Mutating a nanobody against a SnoaL-like domain-containing protein

The target is a SnoaL-like domain-containing protein from Flavobacteriales.

Target sequence: MKQTVIQSKRKKVHLIALLLLISFSIQAQVNSQEEINTKQTVDKFFGYVGAKNPEKIASMVSENVDWYIFESKYMPWTGHRSKREEISELFKTLFSYFIDGSEKLEAQSILIQGKEVAVFGFVERTVKKNGNHFKMPLAIHITVENNLISKFSLYEETLIIEKALK

Starting nanobody, numbered sequentially along the chain: EVQLVESGGGLVQPGGSLTLSCAASGFNIILFAMAWYRQAPGKKRELVAGISTDGSTNYMDSVKGRFTISRDNAKNSVYLQMNSLRAEDTAVYYCARRFYLSPDGRGFVTSWGQGTLVTVSS

Predicted starting complex, target first:
Amino acid sequence: MKQTVIQSKRKKVHLIALLLLISFSIQAQVNSQEEINTKQTVDKFFGYVGAKNPEKIASMVSENVDWYIFESKYMPWTGHRSKREEISELFKTLFSYFIDGSEKLEAQSILIQGKEVAVFGFVERTVKKNGNHFKMPLAIHITVENNLISKFSLYEETLIIEKALK
Amino acid sequence: EVQLVESGGGLVQPGGSLTLSCAASGFNIILFAMAWYRQAPGKKRELVAGISTDGSTNYMDSVKGRFTISRDNAKNSVYLQMNSLRAEDTAVYYCARRFYLSPDGRGFVTSWGQGTLVTVSS
Repeated sequence: MKQTVIQSKRKKVHLIALLLLISFSIQAQVNSQEEINTKQTVDKFFGYVGAKNPEKIASMVSENVDWYIFESKYMPWTGHRSKREEISELFKTLFSYFIDGSEKLEAQSILIQGKEVAVFGFVERTVKKNGNHFKMPLAIHITVENNLISKFSLYEETLIIEKALK
Repeated sequence: EVQLVESGGGLVQPGGSLTLSCAASGFNIILFAMAWYRQAPGKKRELVAGISTDGSTNYMDSVKGRFTISRDNAKNSVYLQMNSLRAEDTAVYYCARRFYLSPDGRGFVTSWGQGTLVTVSS
């Protein structure tokens, strides 16, 4: 009778440990898949940016978005936006200022956690109006919800662009 | 520290085959597009093959049907299977991590390997 009770407790402990291991494994798989989905969404977005397709860029953004590019009165594509429709117009304006194919993005650090991506690096562009070239640091913070960008924050060294636009 | 280490280069006869390997460390390749580039003496480095995070691939026209890029996310490695090799394929081959895979291959490589030499010669 004592030996049968001890065996039953050992079987329960093994079962509890197995269920805990299965639970931890399932949670780790879900977290890994979440980050894969996050990065794939961000990759598609930047792919459409590189293809210069404003409508497809906007299609990667949620209908209501927390969109921010550090603001300058000389740069009409900057500031806050809150609707998907505004994003396509924003990129049409951005693309109209710079020579097509002149942009280079150098991502020095890319951090991916859960639904978020942070990119730190540099961007180069050539101004269409005057041919001025610049290189500046940037930081981008993106949140992905439901395979769409729900938050986008871009911080650039605005003085560099403003000088290049003159 | 991001590192990409290529291996599998060497001397091979025309019509032969080689498999190049790229072992990645310091990041998970599952989160990045990966690519193979090559550079022949006196020529610009050119995109040979790319593979995105969703597994979709692209190839330069001259290698389509002969070369296959693949990834093994569990081994954190990328491969280039090269069949029906030609003298024109002689180059140093480089593994690259990309932020994303663009059609033109420019401006978005975040890390390069050191390269592995492939020589196609009779």

All structures and effects on binding described here are computed, and none has been measured.

1. F108V, in CDR3, is expected to enhance affinity over the starting nanobody. The original Phe108 rests against Leu105 on a target strand, while Val108 keeps that contact and also meets target Glu106. A compact, branched side chain may sit more comfortably against this strand than a bulky ring, while still offering the leucine a nonpolar partner. This candidate becomes the parent sequence.

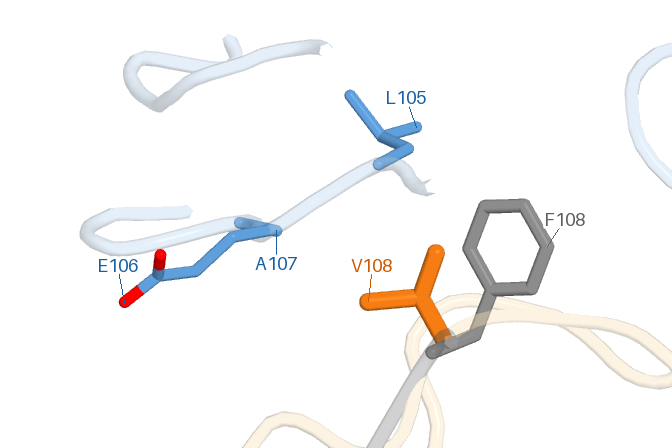
F108V beside target Leu105, Glu106 and Ala107, with the old side chain in gray, the new one in orange and the target residues in blue. Dashes in these pictures mark polar contacts in a single prediction; the discussion ignores those that don't recur across predictions.

2. The CDR3 pair F99H/S102N is expected to reduce affinity sharply. In the parent sequence, Phe99 lies against target Lys39, Phe46, Leu105, Ala107, Ile110 and Val119 and has a backbone hydrogen bond with Lys39, whereas Ser102 only grazes target Gly47. The mutant cannot be placed reliably on the target, so its contacts are unknown. Putting a polar histidine into a largely hydrophobic patch is a plausible cause, but the two mutations are not tested separately. Neither is kept.

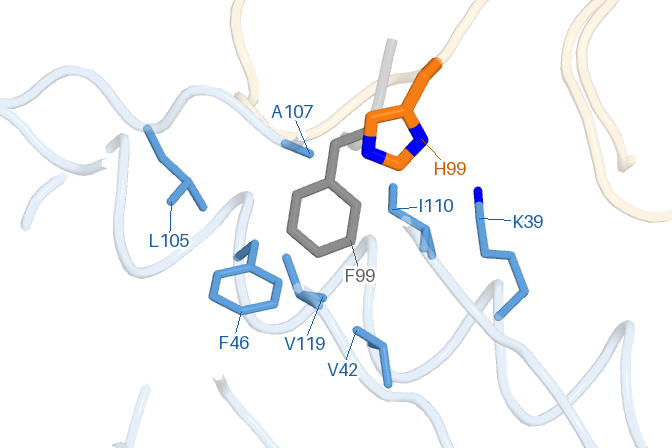
F99H with target Lys39, Val42, Phe46, Leu105, Ala107, Ile110 and Val119.

3. With T53N, in CDR2, a large reduction in affinity is expected. The nanobody's Thr53 meets a target helix, forming a backbone hydrogen bond with Gln40 and a further hydrogen bond to Asp43. With asparagine there, no trustworthy model of the complex emerges. Asparagine can also form hydrogen bonds, so the trouble may be that its longer amide side chain does not fit so close to the helix. Thr53 stays.

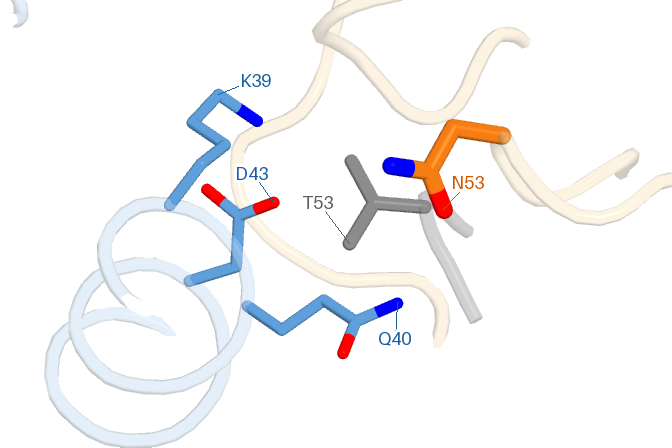
T53N with target Lys39, Gln40 and Asp43.

4. S102Y/P103N changes adjacent CDR3 residues and is expected to reduce affinity greatly. Neither original residue does much at the interface: Ser102 brushes target Gly47, and Pro103 has no lasting contact. The candidate's binding geometry is uncertain, and the old contacts do not explain so large a loss. Tyrosine might crowd the target, or removing proline might loosen the loop that presents the nanobody's Phe99 and Tyr100. The parent sequence is unchanged.

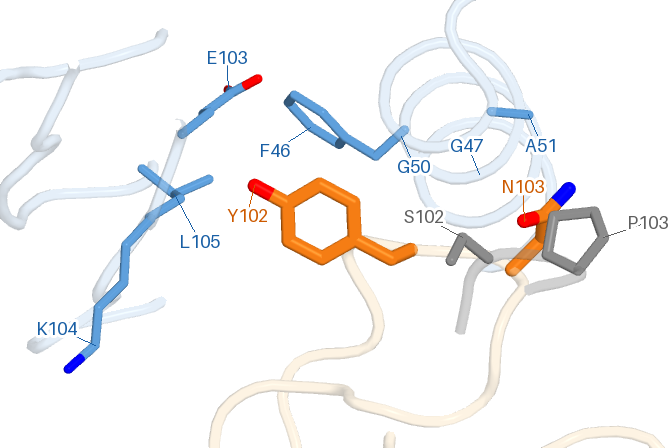
S102Y/P103N with target Phe46, Gly47, Gly50, Ala51, Glu103, Lys104 and Leu105.

5. Y100F, in CDR3, is expected to reduce affinity steeply. Tyr100 lies along the target helix at Asp43, Phe46 and Gly47, and the phenylalanine version has no dependable placement. The only chemical difference is the hydroxyl, which suggests that the polar tip of the ring matters. No hydrogen bond from Tyr100 to the target appears in the model, however, so the contacts leave the reason open. Tyrosine is retained.

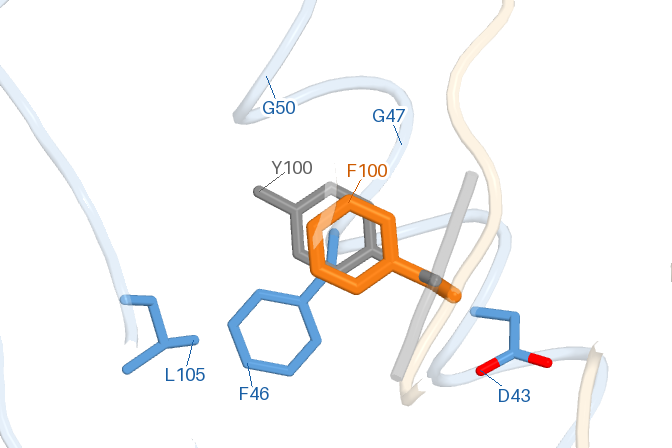
Y100F with target Asp43, Phe46, Gly47, Gly50 and Leu105.

6. Expected affinity is essentially unchanged by T53S. Where the nanobody's Thr53 hydrogen-bonds with target Gln40 and Asp43, Ser53 makes only glancing contact with them. Since those bonds can fade at no clear cost, the loss with asparagine more likely reflects its size or shape than a missing bond. A small hydroxyl-bearing residue seems to suit this spot, and the parent sequence keeps threonine.

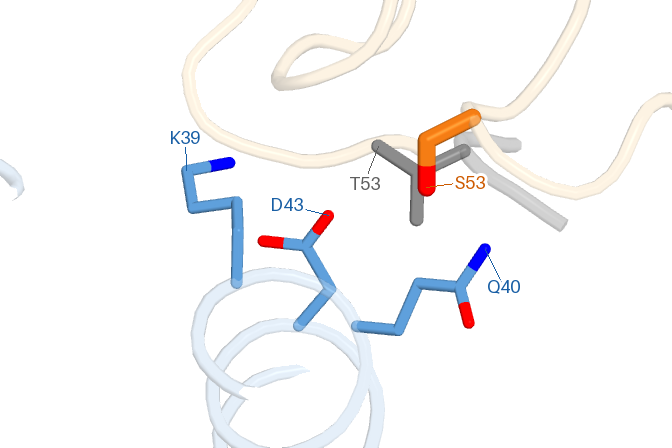
T53S with target Lys39, Gln40 and Asp43.

7. The Y100T candidate is expected to have much lower affinity than the parent sequence. Its position on the target is unresolved, so no new contacts can be read. Threonine has a hydroxyl, but is probably too short to cover target Asp43, Phe46 and Gly47 as Tyr100 does. Taken with Y100F, this suggests that the position needs the ring and the hydroxyl together. The mutation is dropped.

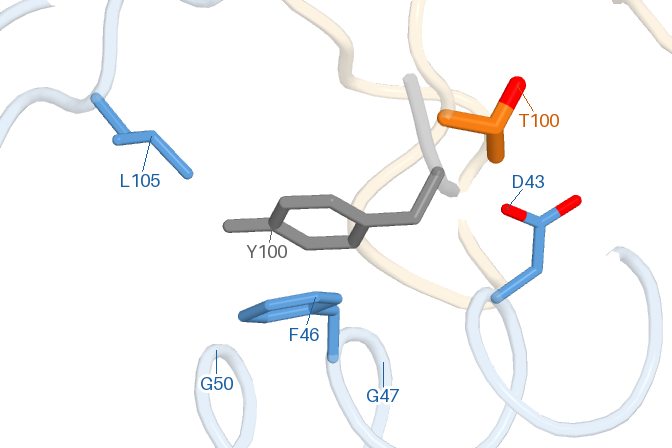
Y100T with target Asp43, Phe46, Gly47, Gly50 and Leu105.

8. For F99I, the expectation is a severe reduction in affinity. The nanobody's Phe99 spans a patch running from Lys39 and Phe46 on the target helix to Leu105, Ala107, Ile110 and Val119 on the strands. Isoleucine yields no convincing bound arrangement even though it is nonpolar. Hydrophobicity alone therefore seems insufficient, and the reach and flat face of the ring may be what fills this space. Phe99 remains.

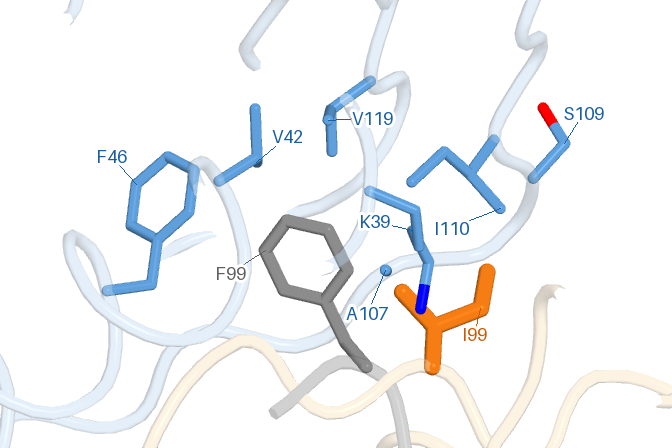
F99I with target Lys39, Val42, Phe46, Ala107, Ser109, Ile110 and Val119.

9. F99V is expected to reduce affinity by a wide margin. Again the complex cannot be modelled with confidence. Valine is smaller still than isoleucine and would presumably leave a gap between target Phe46 and the strand residues that the ring touches. Every candidate that replaces the nanobody's Phe99 fares badly, consistent with a need for a large, nonpolar aromatic side chain. The parent sequence stands.

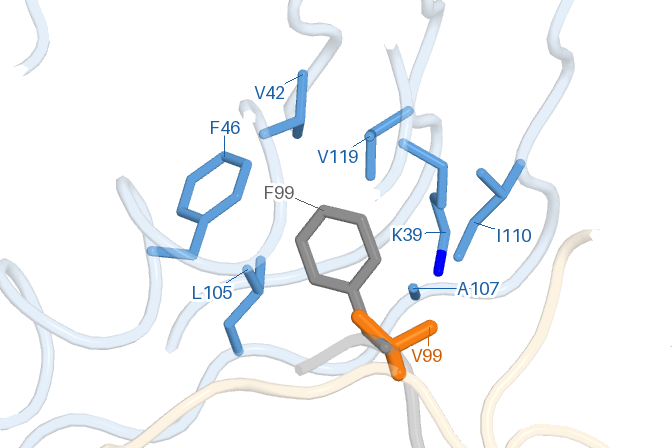
F99V with target Lys39, Val42, Phe46, Leu105, Ala107, Ile110 and Val119.

10. L101Y, in CDR3, is expected to leave affinity about where it is. Leu101 has no persistent contact with the target, and Tyr101 just skims target Gly47. Although it directly follows the nanobody's Phe99 and Tyr100, this side chain appears to lie mostly outside the interface, where a larger ring neither adds nor disturbs much. The mutation is not carried forward.

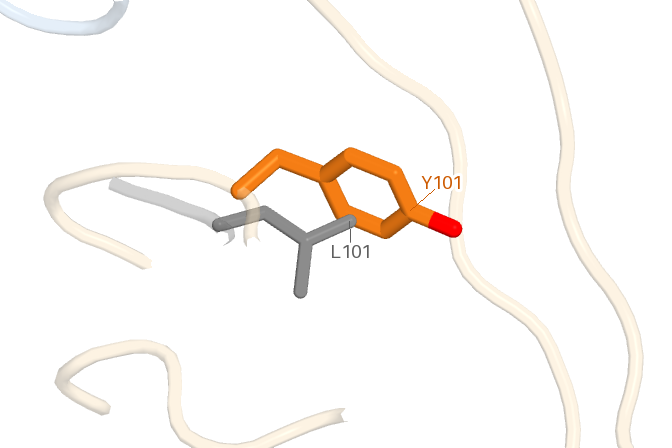
L101Y, with no target residue near enough to be drawn.

11. Combining CDR1 and CDR3 mutations, I30T/T110R is expected to reduce affinity heavily. In the parent sequence, nanobody Ile30 leans on target Ile36, and nanobody Thr110 lightly contacts target Ala107 and Ile110. The candidate has no reliable binding mode. Threonine at position 30 could weaken a hydrophobic contact, while arginine at position 110 brings a long, charged side chain near nonpolar target residues. Either or both could be responsible, and both are discarded.

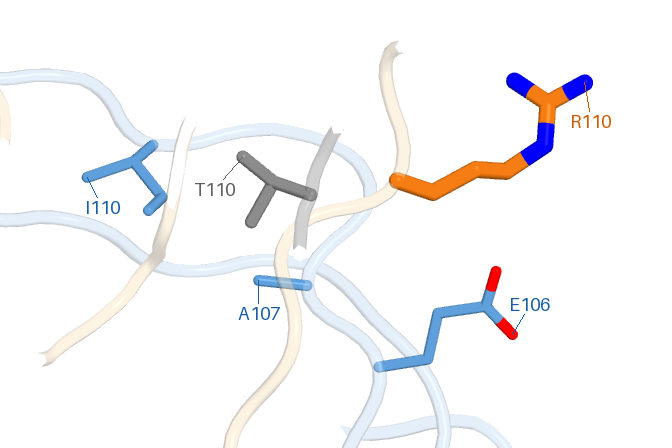
Nanobody mutation T110R with target Glu106, Ala107 and Ile110.

12. S52A, in CDR2, is expected to enhance affinity. Neither Ser52 nor Ala52 holds a stable contact with the target, so the contacts do not account for the gain. One possibility is that losing the hydroxyl helps settle the loop carrying the neighbouring Thr53, which faces the target helix. S52A joins F108V in the parent sequence.

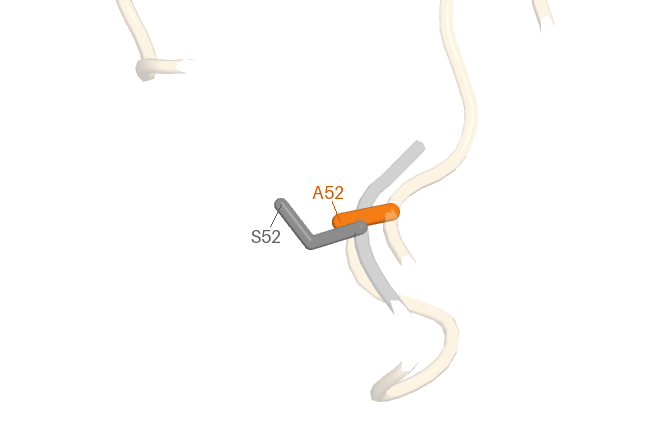
S52A, with no target residue close enough to appear.

13. T57I/R98L, in CDR2 and CDR3 respectively, is expected to enhance affinity greatly. Neither position engages the target consistently, before or after mutation, so any explanation is indirect. Both changes replace a polar or charged side chain with a hydrophobic one, which might improve packing within the nanobody, and residue 98 directly precedes its Phe99. Neither mutation is tested alone, so the credit belongs to the pair. Both enter the parent sequence.

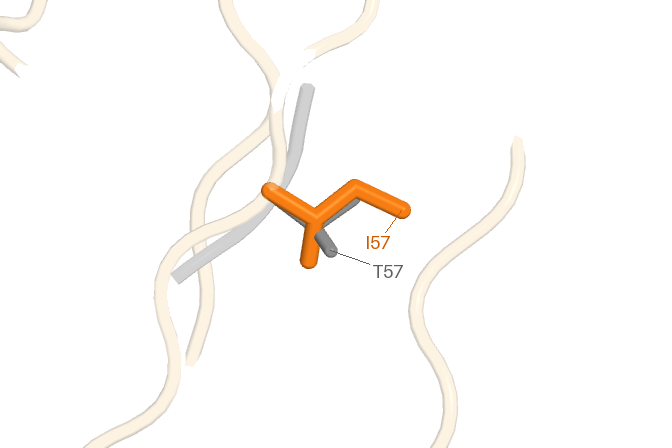
T57I, with no target residue within drawing range.

14. No appreciable change in affinity is expected from D54S, in CDR2. Asp54 sits against target Gln40, and the shorter Ser54 only just reaches it. Giving up the negative charge and part of that contact makes little difference, which suggests that neither contributes much here. The parent sequence keeps Asp54.

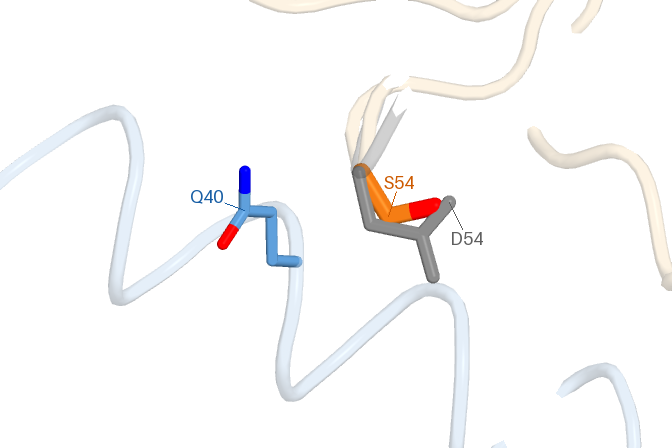
D54S with target Gln40.

15. V108I is expected to be roughly neutral for affinity. In the current parent sequence, Val108 rests on target Leu105, with the earlier Glu106 contact no longer evident. Ile108 rests on the same leucine, while the nanobody's Phe99 loses its own contact with it. The extra carbon seems to bring no net benefit, and either branched residue appears to serve. Valine stays.

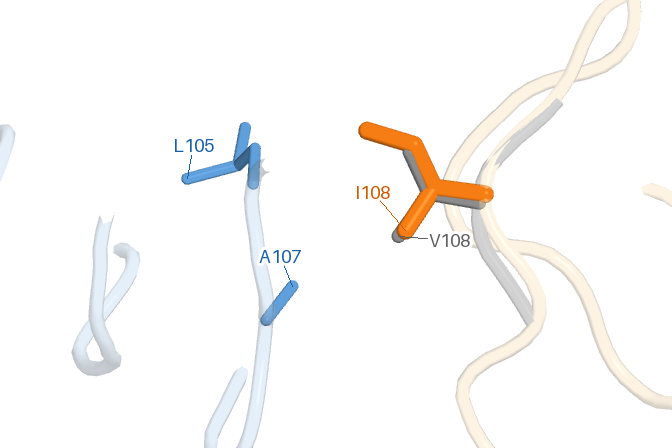
V108I with target Leu105 and Ala107.

The best design overall is candidate 13, which carries S52A/T57I/R98L/F108V and is expected to have much higher affinity than the starting nanobody.

Final sequence: EVQLVESGGGLVQPGGSLTLSCAASGFNIILFAMAWYRQAPGKKRELVAGIATDGSINYMDSVKGRFTISRDNAKNSVYLQMNSLRAEDTAVYYCARLFYLSPDGRGVVTSWGQGTLVTVSS

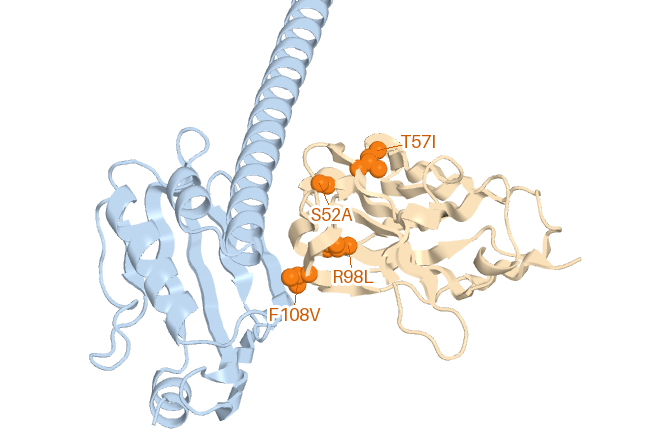
The whole final complex, with the target in pale blue, the nanobody in pale orange and the side chains changed by S52A/T57I/R98L/F108V as orange spheres.

Against this target, the predictions favor a binder built around two aromatic CDR3 residues. Phe99 fills the mostly hydrophobic patch formed by target Lys39, Val42, Phe46, Leu105, Ala107, Ile110 and Val119, and Tyr100 covers target Asp43, Phe46 and Gly47. In CDR1, the nonpolar Ile30, Leu31 and Phe32 extend the interface across target Glu35, Ile36, Lys39, Ile110 and Ile112, although none of them is tested alone. Nanobody Arg106, also untested, meets target Gly50 in the final model.

Around that core, the predictions prefer a small threonine or serine at binder position 53, facing target Gln40 and Asp43, and valine or isoleucine at position 108, against target Leu105. They also favor Ala52 and the Ile57/Leu98 pair, so residues without direct target contact deserve attention. Binder positions 54 and 101 tolerate the substitutions tried. The changes to avoid are aliphatic replacements for Phe99, loss of either the ring or the hydroxyl of Tyr100, and asparagine at position 53, along with the pairs F99H/S102N, S102Y/P103N and I30T/T110R.